A phenylalanine on a helix of the target is the most distinctive residue of this site, lying beside a leucine and a second phenylalanine on an otherwise largely polar surface. The target is small ribosomal subunit protein uS9m from Bilateria, possibly a single domain of it. All structures and binding effects described here are computed predictions, and none has been measured.

Target sequence: KISEIPKPQIDENGKQFITTYECLRKTARADVTIRYPGTGKVTINKEHDITYFEHLQSREQILFPLLFVEQLGKFDIEANVEGGGFAGQAGAIRWGIAMGLRSFVDSDTIEKMRVAGLLTRDYRRRERKKPGQEGARRKYTWKKR

Starting minibinder, 63 residues in two helices: SLIERVIRIIIRIIELIIRLAEELREAIEEGDEERAEETLDELEDSIDNLETFLQAYEYLKNQ

In silico complex, binder last:
Amino acid sequence: KISEIPKPQIDENGKQFITTYECLRKTARADVTIRYPGTGKVTINKEHDITYFEHLQSREQILFPLLFVEQLGKFDIEANVEGGGFAGQAGAIRWGIAMGLRSFVDSDTIEKMRVAGLLTRDYRRRERKKPGQEGARRKYTWKKR
Amino acid sequence: SLIERVIRIIIRIIELIIRLAEELREAIEEGDEERAEETLDELEDSIDNLETFLQAYEYLKNQ
């Protein structure tokens, strides 16, 4: 109704998992799977670990929901991400992890995540592309002095 | 503690924002339109990231 919390599915090894599809952050899109129990493994686009994100800030952002609920190291993360820049991709994954965690924590913890802003999608979208060049803004600003 | 780690994360995000602002200035001075656009996108995303962690900080501070 107001909030539907999906039930985790069970994989071949008996581990519980949830996949959150269409995790959007501006032009970045991610499908994020969290799996419990895990060892803290992070897989990005099938072949990369967390070092796919060069900046420490992105790595910290991705893992923050797990840190917040005190479950760091207890889940495995699998994300398929495309579009946008690395910071946007990291934000999409972070939101996807937080949404998936709703299925693994109690209702008090879900409320804590909600109040802390971890379950809020940023609805500030980039301006839609306009006729002509790419991007959210026209490039003529760069040509004016 | 958790709040101390959030503060550290916030500081690191601010450091990145400062670096991105410097890179944006350089791209504009060089006329590198593509690099400037990409840098601005990263800057906007980093600002959004900062807002998220500031909200988490305010929650934790009030506990």

Each round edits the binder and compares the result with the best design so far.

Round 1 makes p.Val6Glu, which is predicted to weaken binding. Val6, in the binder's first helix, rests against target Phe64, and with glutamate there the binder cannot be placed reliably. A likely reason is the cost of drawing a charge out of water to face an aromatic ring. Valine stays.

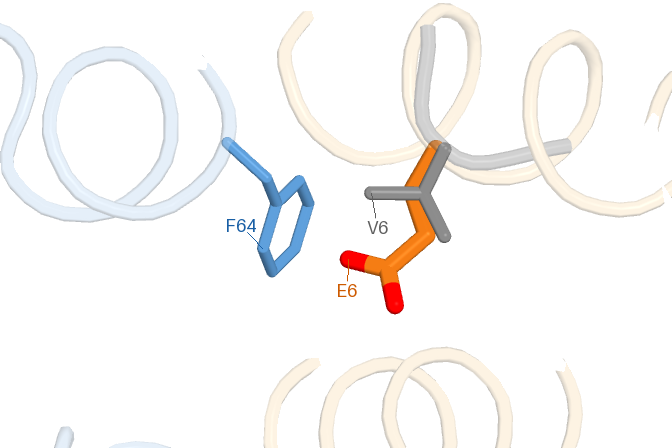
The p.Val6Glu edit beside target Phe64, with the old side chain in gray, the new one in orange and the target residue in blue. Throughout, dashed lines are the polar contacts of just the one model drawn; the discussion ignores those that don't recur across predictions.

In round 2, p.Asp45Arg is predicted to weaken binding. Asp45, in the second helix, forms a salt bridge with target Lys26, touches Ala87 and hydrogen bonds to the Gly88 backbone. The arginine variant has no dependable binding geometry, perhaps because a long, positive side chain fits poorly so near a lysine and the target backbone. The edit is dropped.

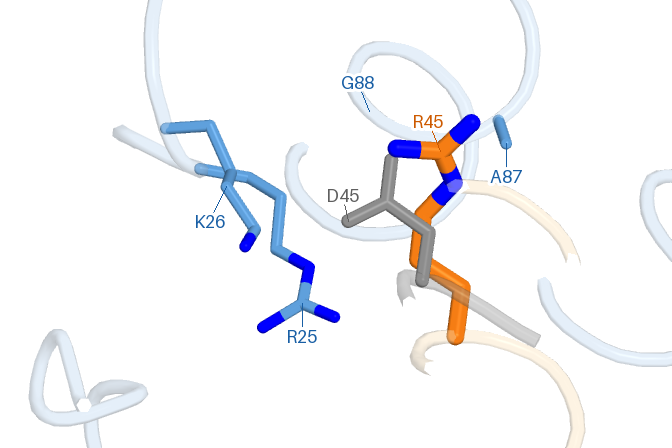
The p.Asp45Arg edit with target Arg25, Lys26, Ala87 and Gly88.

Round 3 tests p.Glu51Pro, and predicted binding is essentially unchanged. Proline in the second helix gives up the salt bridge from Glu51 to target Arg124. Binder Asp48 also parts from that arginine, and Asn49 from target Gln61, suggesting that these contacts contribute little overall. Glu51 is retained.

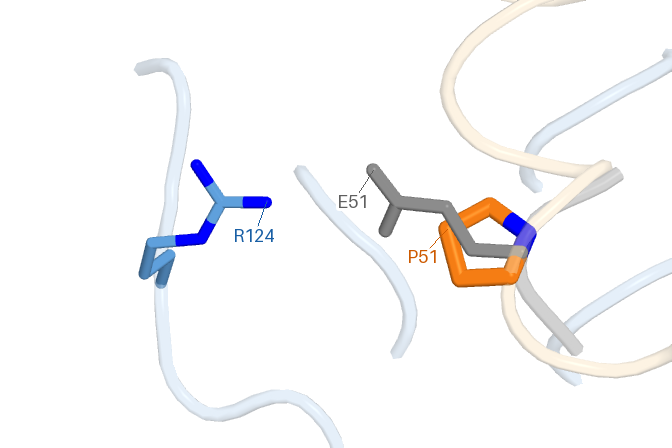
The p.Glu51Pro edit near target Arg124.

Round 4 combines p.Val6Tyr/p.Arg12Leu/p.Glu33Thr/p.Glu51Asp and is predicted to weaken binding. Beforehand, Val6 meets target Phe64, while Arg12 lies along target Leu56 and Gln57 and pairs with Glu60. Binder Glu33 grazes target Lys139 and Trp142, and Glu51 pairs with Arg124. The variant's placement is too uncertain to read new contacts, and no single edit can be blamed. None is kept.

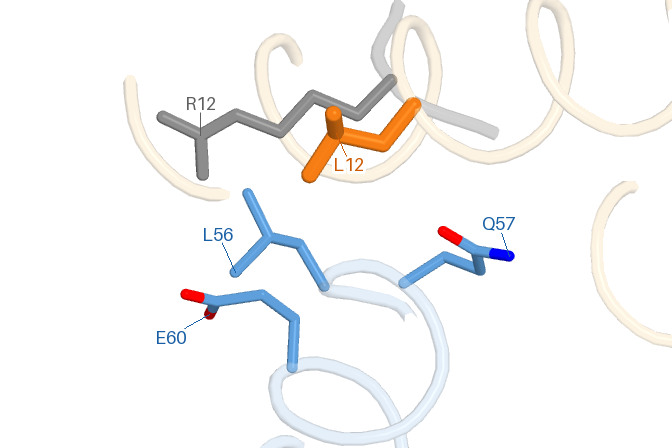
The p.Arg12Leu edit with target Leu56, Gln57 and Glu60.

The edit in round 5, p.Ile9Glu, is predicted to weaken binding. Ile9 in the first helix leans on target Glu60, so the replacement would bring like charges together and remove nonpolar surface. Either could explain why no well-defined complex emerges. Isoleucine remains.

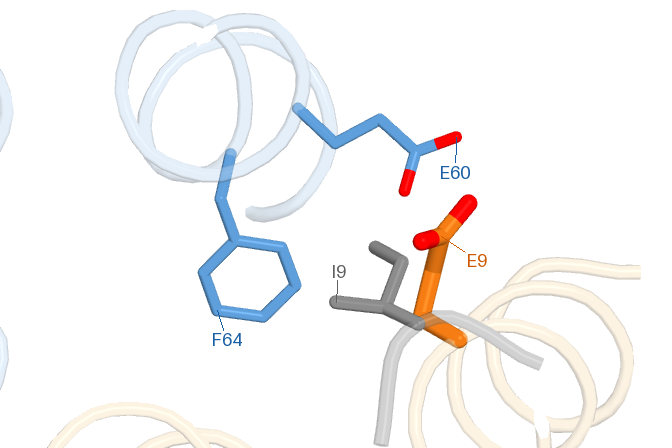
The p.Ile9Glu edit beside target Glu60 and Phe64.

Round 6 introduces p.Asn49Lys, which is predicted to weaken binding. Asn49 in the second helix contacts target Gln61, whereas the lysine variant finds no convincing position on the target. A longer, charged side chain may be hard to accommodate here, although the original contact alone does not establish this. The starting design is still the best design so far.

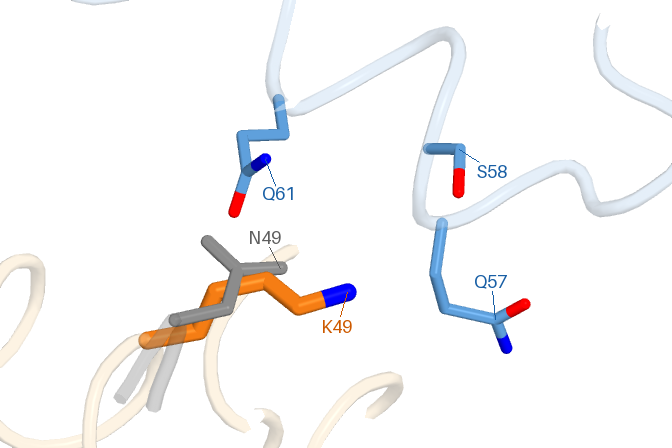
The p.Asn49Lys edit with target Gln57, Ser58 and Gln61.

In round 7, p.Ile9Leu/p.Arg12Phe/p.Leu40Lys/p.Phe53Glu is predicted to weaken binding. Originally Ile9 and Arg12 both meet target Glu60, Leu40 has no consistent partner, and Phe53 sits against target Gln61 and Phe64. The edited binder cannot be positioned with confidence. A charge facing Phe64 is a plausible cause, as in round 1, but it is not isolated here. The set is discarded.

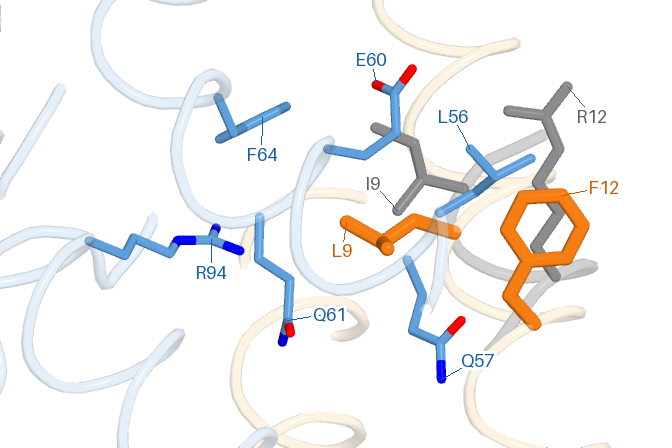
The p.Ile9Leu/p.Arg12Phe edits with target Leu56, Gln57, Glu60, Gln61, Phe64 and Arg94.

Round 8 makes p.Glu33Gln, with no appreciable change in predicted binding. Where glutamate in the second helix only brushes target Lys139 and Trp142, glutamine settles against the tryptophan, and the binder shifts. Closer contact at this edge brings no evident benefit, and the edit is not adopted.

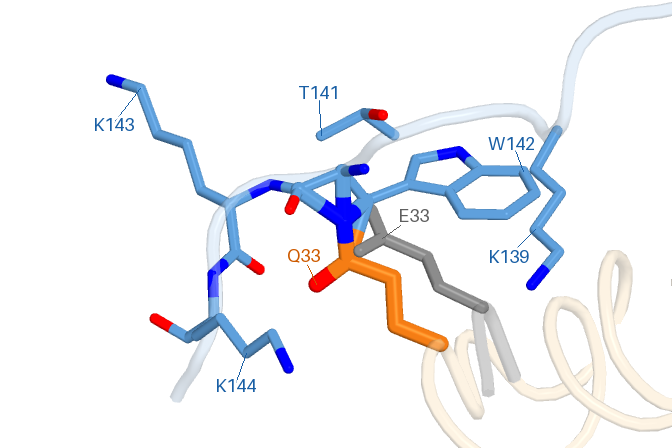
The p.Glu33Gln edit near target Lys139, Trp142 and Lys144.

In round 9, p.Asp45Ala is predicted to strengthen binding greatly. Alanine keeps the contact with target Ala87 but forfeits the Lys26 salt bridge and the Gly88 hydrogen bond. The binder repositions, so that its Asp41 hydrogen bonds to target Thr27 and its Ile9 reaches Gln61. Meanwhile binder Arg12 loses its backbone hydrogen bond to target Gln57, and Asp48 its salt bridge to Arg124. Taken with the arginine result, this suggests that a small, uncharged side chain at position 45 lets the helix seat better, outweighing the lost polar bonds. This becomes the best design so far.

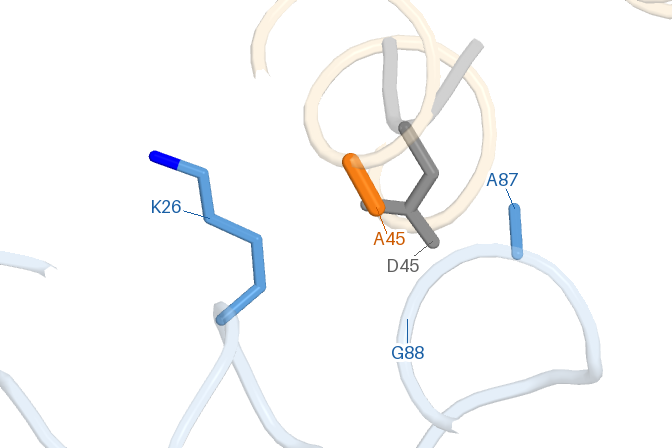
The p.Asp45Ala edit with target Lys26, Ala87 and Gly88.

Round 10 tests p.Arg12Gly, which is predicted to strengthen binding. Arg12 by now only rests against target Gln57, and glycine scarcely reaches it. Binder Asn49 also loses a hydrogen bond to target Gln61. These losses do not explain the gain, though shedding a bulky, flexible side chain might ease the fit. Gly12 is carried forward with Ala45.

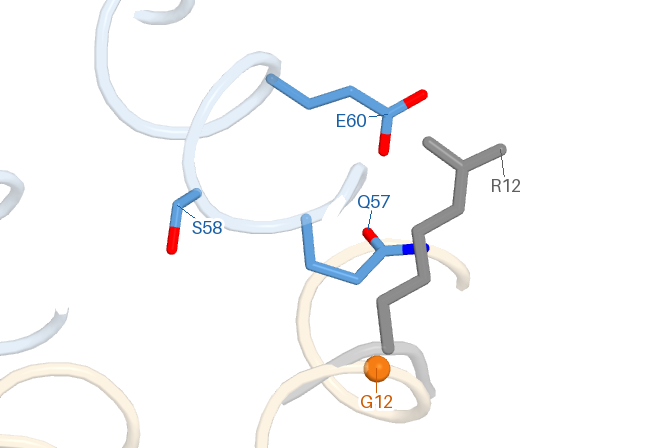
The p.Arg12Gly edit beside target Gln57, Ser58 and Glu60.

With p.Ala56Thr, round 11 leaves predicted binding about level. Threonine in the second helix preserves alanine's backbone-to-backbone hydrogen bond with target Ala116, adds a side-chain bond to that backbone and touches Phe64. Binder Asp48 also regains target Arg124. Threonine's poorer helix propensity may offset these additions, and alanine is kept.

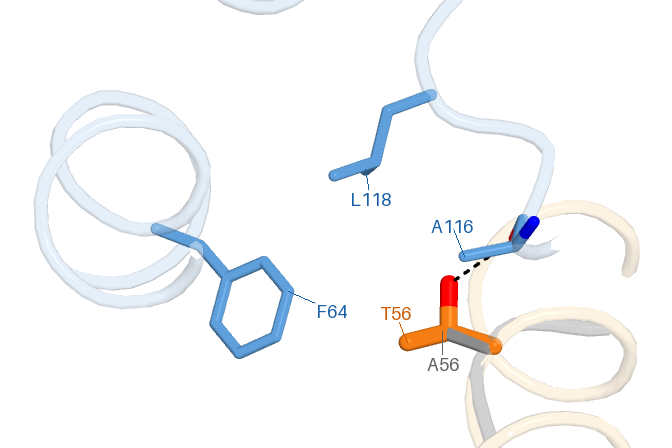
The p.Ala56Thr edit with target Phe64, Ala116 and Leu118.

Round 12 introduces p.Phe53Asn and is predicted to weaken binding. Phe53 in the second helix spans target Gln61, Phe64 and Arg94, but asparagine reaches only Phe64. The binder shifts, gaining contacts with target Gln57 and Leu118 while losing others, including the hydrogen bond from its Asp41 to Thr27. The position appears to need nonpolar bulk, and Phe53 stays.

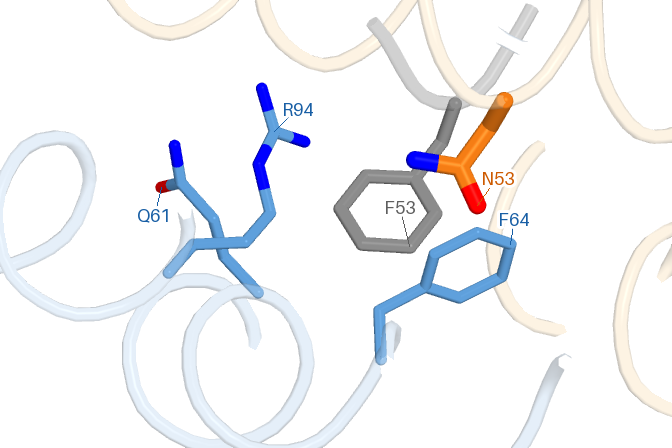
The p.Phe53Asn edit among target Gln61, Phe64 and Arg94.

In round 13, p.Glu51Phe makes little difference to predicted binding. Neither side chain holds a lasting contact with the target in the current arrangement, so the added ring presumably has nothing to bury against. The edit is set aside.

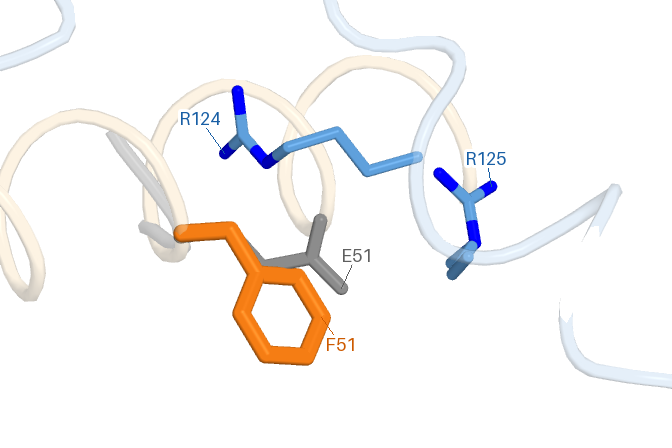
The p.Glu51Phe edit with target Arg124 and Arg125.

Round 14 combines p.Glu38Phe/p.Glu42Asp/p.Ser46Ala/p.Thr52Asp in the second helix and is predicted to strengthen binding. Glu38 has no regular partner, whereas Phe38 lies over target Gly84 and Gly85, whose lack of side chains leaves the backbone accessible to a ring. Asp42, like glutamate before it, hydrogen bonds to the target backbone from Gly85 to Gly88, where the start of a helix suits a negative charge. Ala46, like serine, just skims target Ala87. Asp52 replaces threonine's hydrogen bond to target Arg94 with salt bridges to Arg25 and Arg94.

Binder Ala45, Asp48 and Asn49 also engage target Arg25, with Asn49 leaving Gln61. The new ring contact and salt bridges are plausible contributors, but their effects cannot be separated. All four edits enter the best design so far.

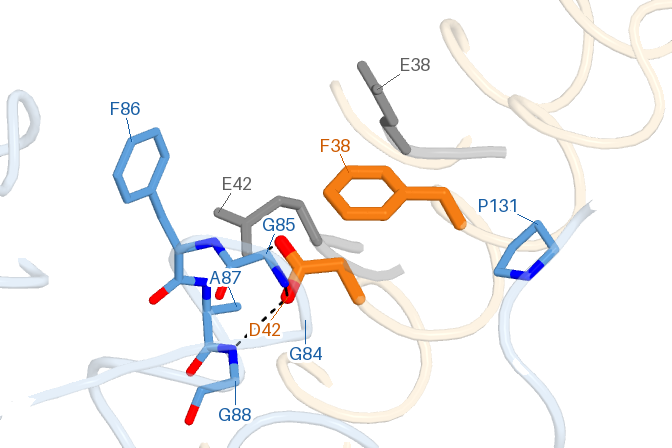
The p.Glu38Phe/p.Glu42Asp edits along target Gly84 to Gly88.

The edit in round 15, p.Asp48Gly, leaves predicted binding much as it is. Asp48 in the second helix touches target Arg25 and pairs with Lys26, but also lies near the like charge of Asp122. Glycine makes only glancing contacts, and binder Glu44 takes over the Lys26 salt bridge, so losses and gains may cancel. Asp48 remains.

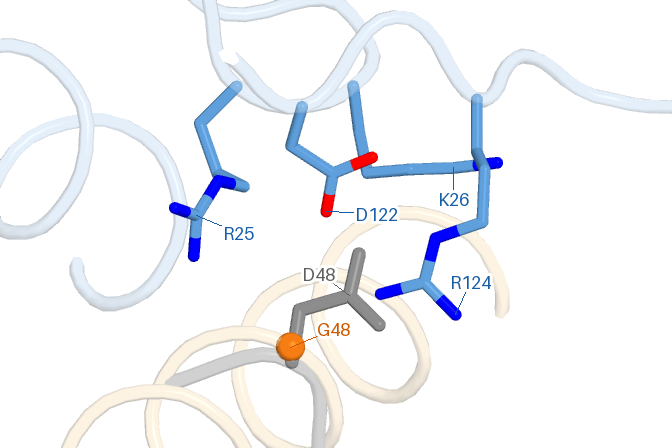
The p.Asp48Gly edit with target Arg25, Lys26, Asp122 and Arg124.

Round 16 makes p.Val6Thr/p.Arg19Glu/p.Glu37Arg/p.Asp42Glu, with no clear change in predicted binding. Thr6 meets target Phe64 more faintly than valine does, Glu19 loses arginine's hydrogen bond to target His55, and position 37 stays unengaged. Glu42 maintains the bonds to the target backbone from Gly85 to Gly88, suggesting that either acid serves. The set is not carried forward.

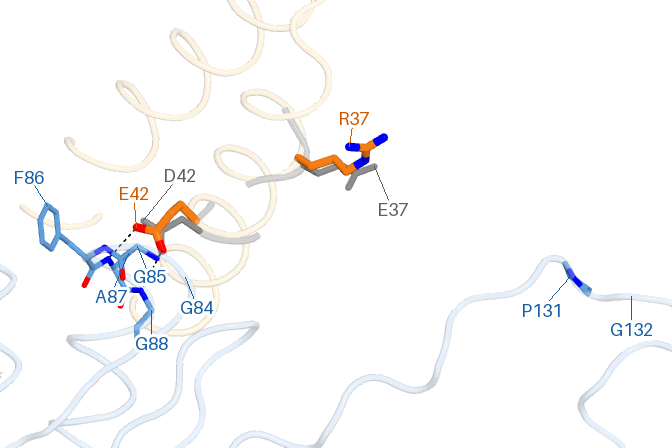
The p.Glu37Arg/p.Asp42Glu edits with target Gly84 to Gly88, Pro131 and Gly132.

In round 17, p.Ala46Phe is predicted to weaken binding sharply. The ring presses against target Ala87, which alanine hardly reaches. Contacts appear with target His55 and Gln61, but binder Arg8 loses its salt bridge to target Glu60, Ile9 leaves Phe64, and Phe38 leaves Gly84. The ring probably props the interface apart where serine or alanine fits. Ala46 is retained.

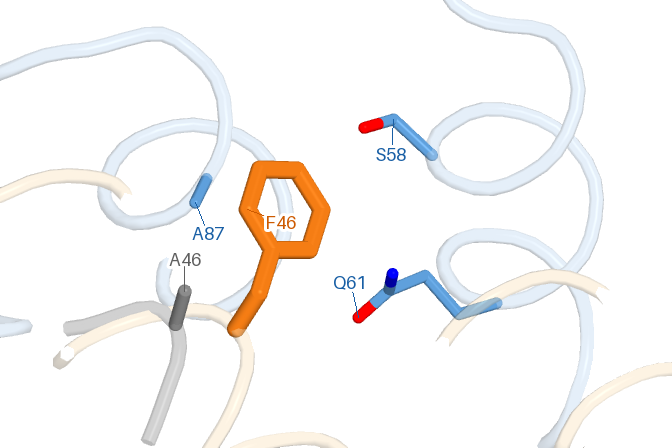
The p.Ala46Phe edit beside target Ser58, Gln61 and Ala87.

Round 18 tests p.Arg5His/p.Arg19Asp/p.Asp32Val/p.Phe53Leu, and predicted binding holds roughly steady. His5 keeps arginine's contact with target Leu67, Asp19 gives up the hydrogen bond to His55, and position 32 in the binder's loop has no stable partner either way. Leu53 reaches target Gln61, Phe64 and Arg94 as phenylalanine does, consistent with a need for nonpolar bulk more than aromaticity. These edits are not kept.

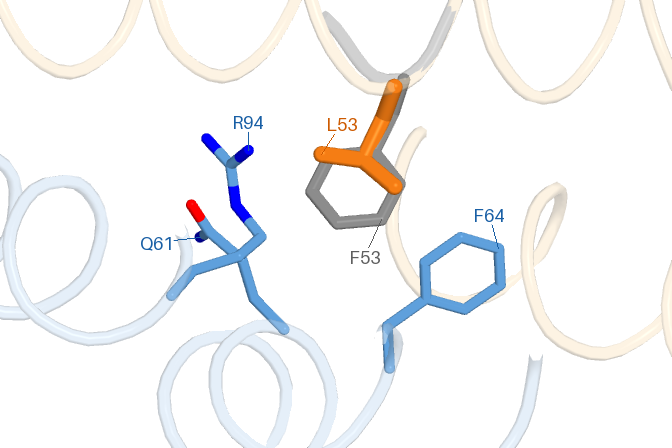
The p.Phe53Leu edit among target Gln61, Phe64 and Arg94.

The best design overall comes from round 14 and carries p.Arg12Gly/p.Glu38Phe/p.Glu42Asp/p.Asp45Ala/p.Ser46Ala/p.Thr52Asp. It is predicted to bind far more strongly than the starting design, and its interface is modelled with confidence.

Final sequence: SLIERVIRIIIGIIELIIRLAEELREAIEEGDEERAEFTLDDLEAAIDNLEDFLQAYEYLKNQ

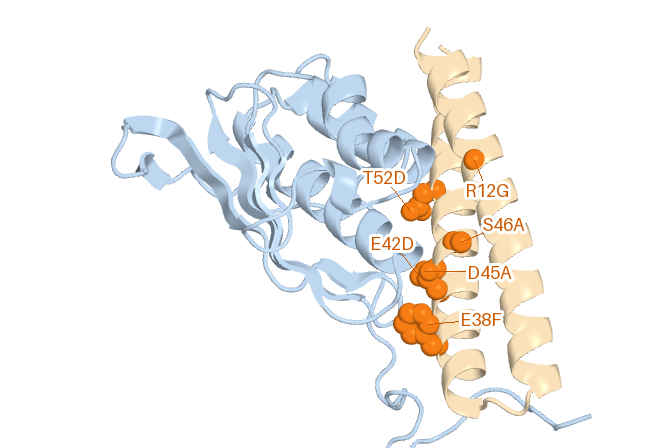
The final complex, with the target in pale blue, the binder in pale orange and the side chains that differ from the start as orange spheres.

For this target, the predictions favor a binder that covers the patch of Phe64, Leu67 and Phe68 with largely nonpolar side chains, here Leu2, Val6, Ile9, Phe53 and Tyr59, with leucine apparently acceptable at 53. They favor small residues at binder positions 45 and 46, opposite target Ala87, where alanine at 45 gives the largest predicted gain. Glycine is also preferred to arginine at 12.

In the favored arrangement, acidic binder residues supply much of the polar interface: Asp41 meets target Thr27 and Arg128, either acid at 42 meets the Gly85 to Gly88 backbone, and Asp52 pairs with Arg25 and Arg94. Binder Asn49 hydrogen bonds to Arg25 and Arg94 as well, and Phe38 covers target Gly84 and Gly85, though Phe38 and Asp52 are supported only as part of a group. The tested changes at binder positions 33, 48, 51 and 56 bring no gain. The predictions argue against glutamate at 6 or 9, lysine at 49, a small polar residue at 53, and charge or bulk at 45, and most strongly against a large ring at 46.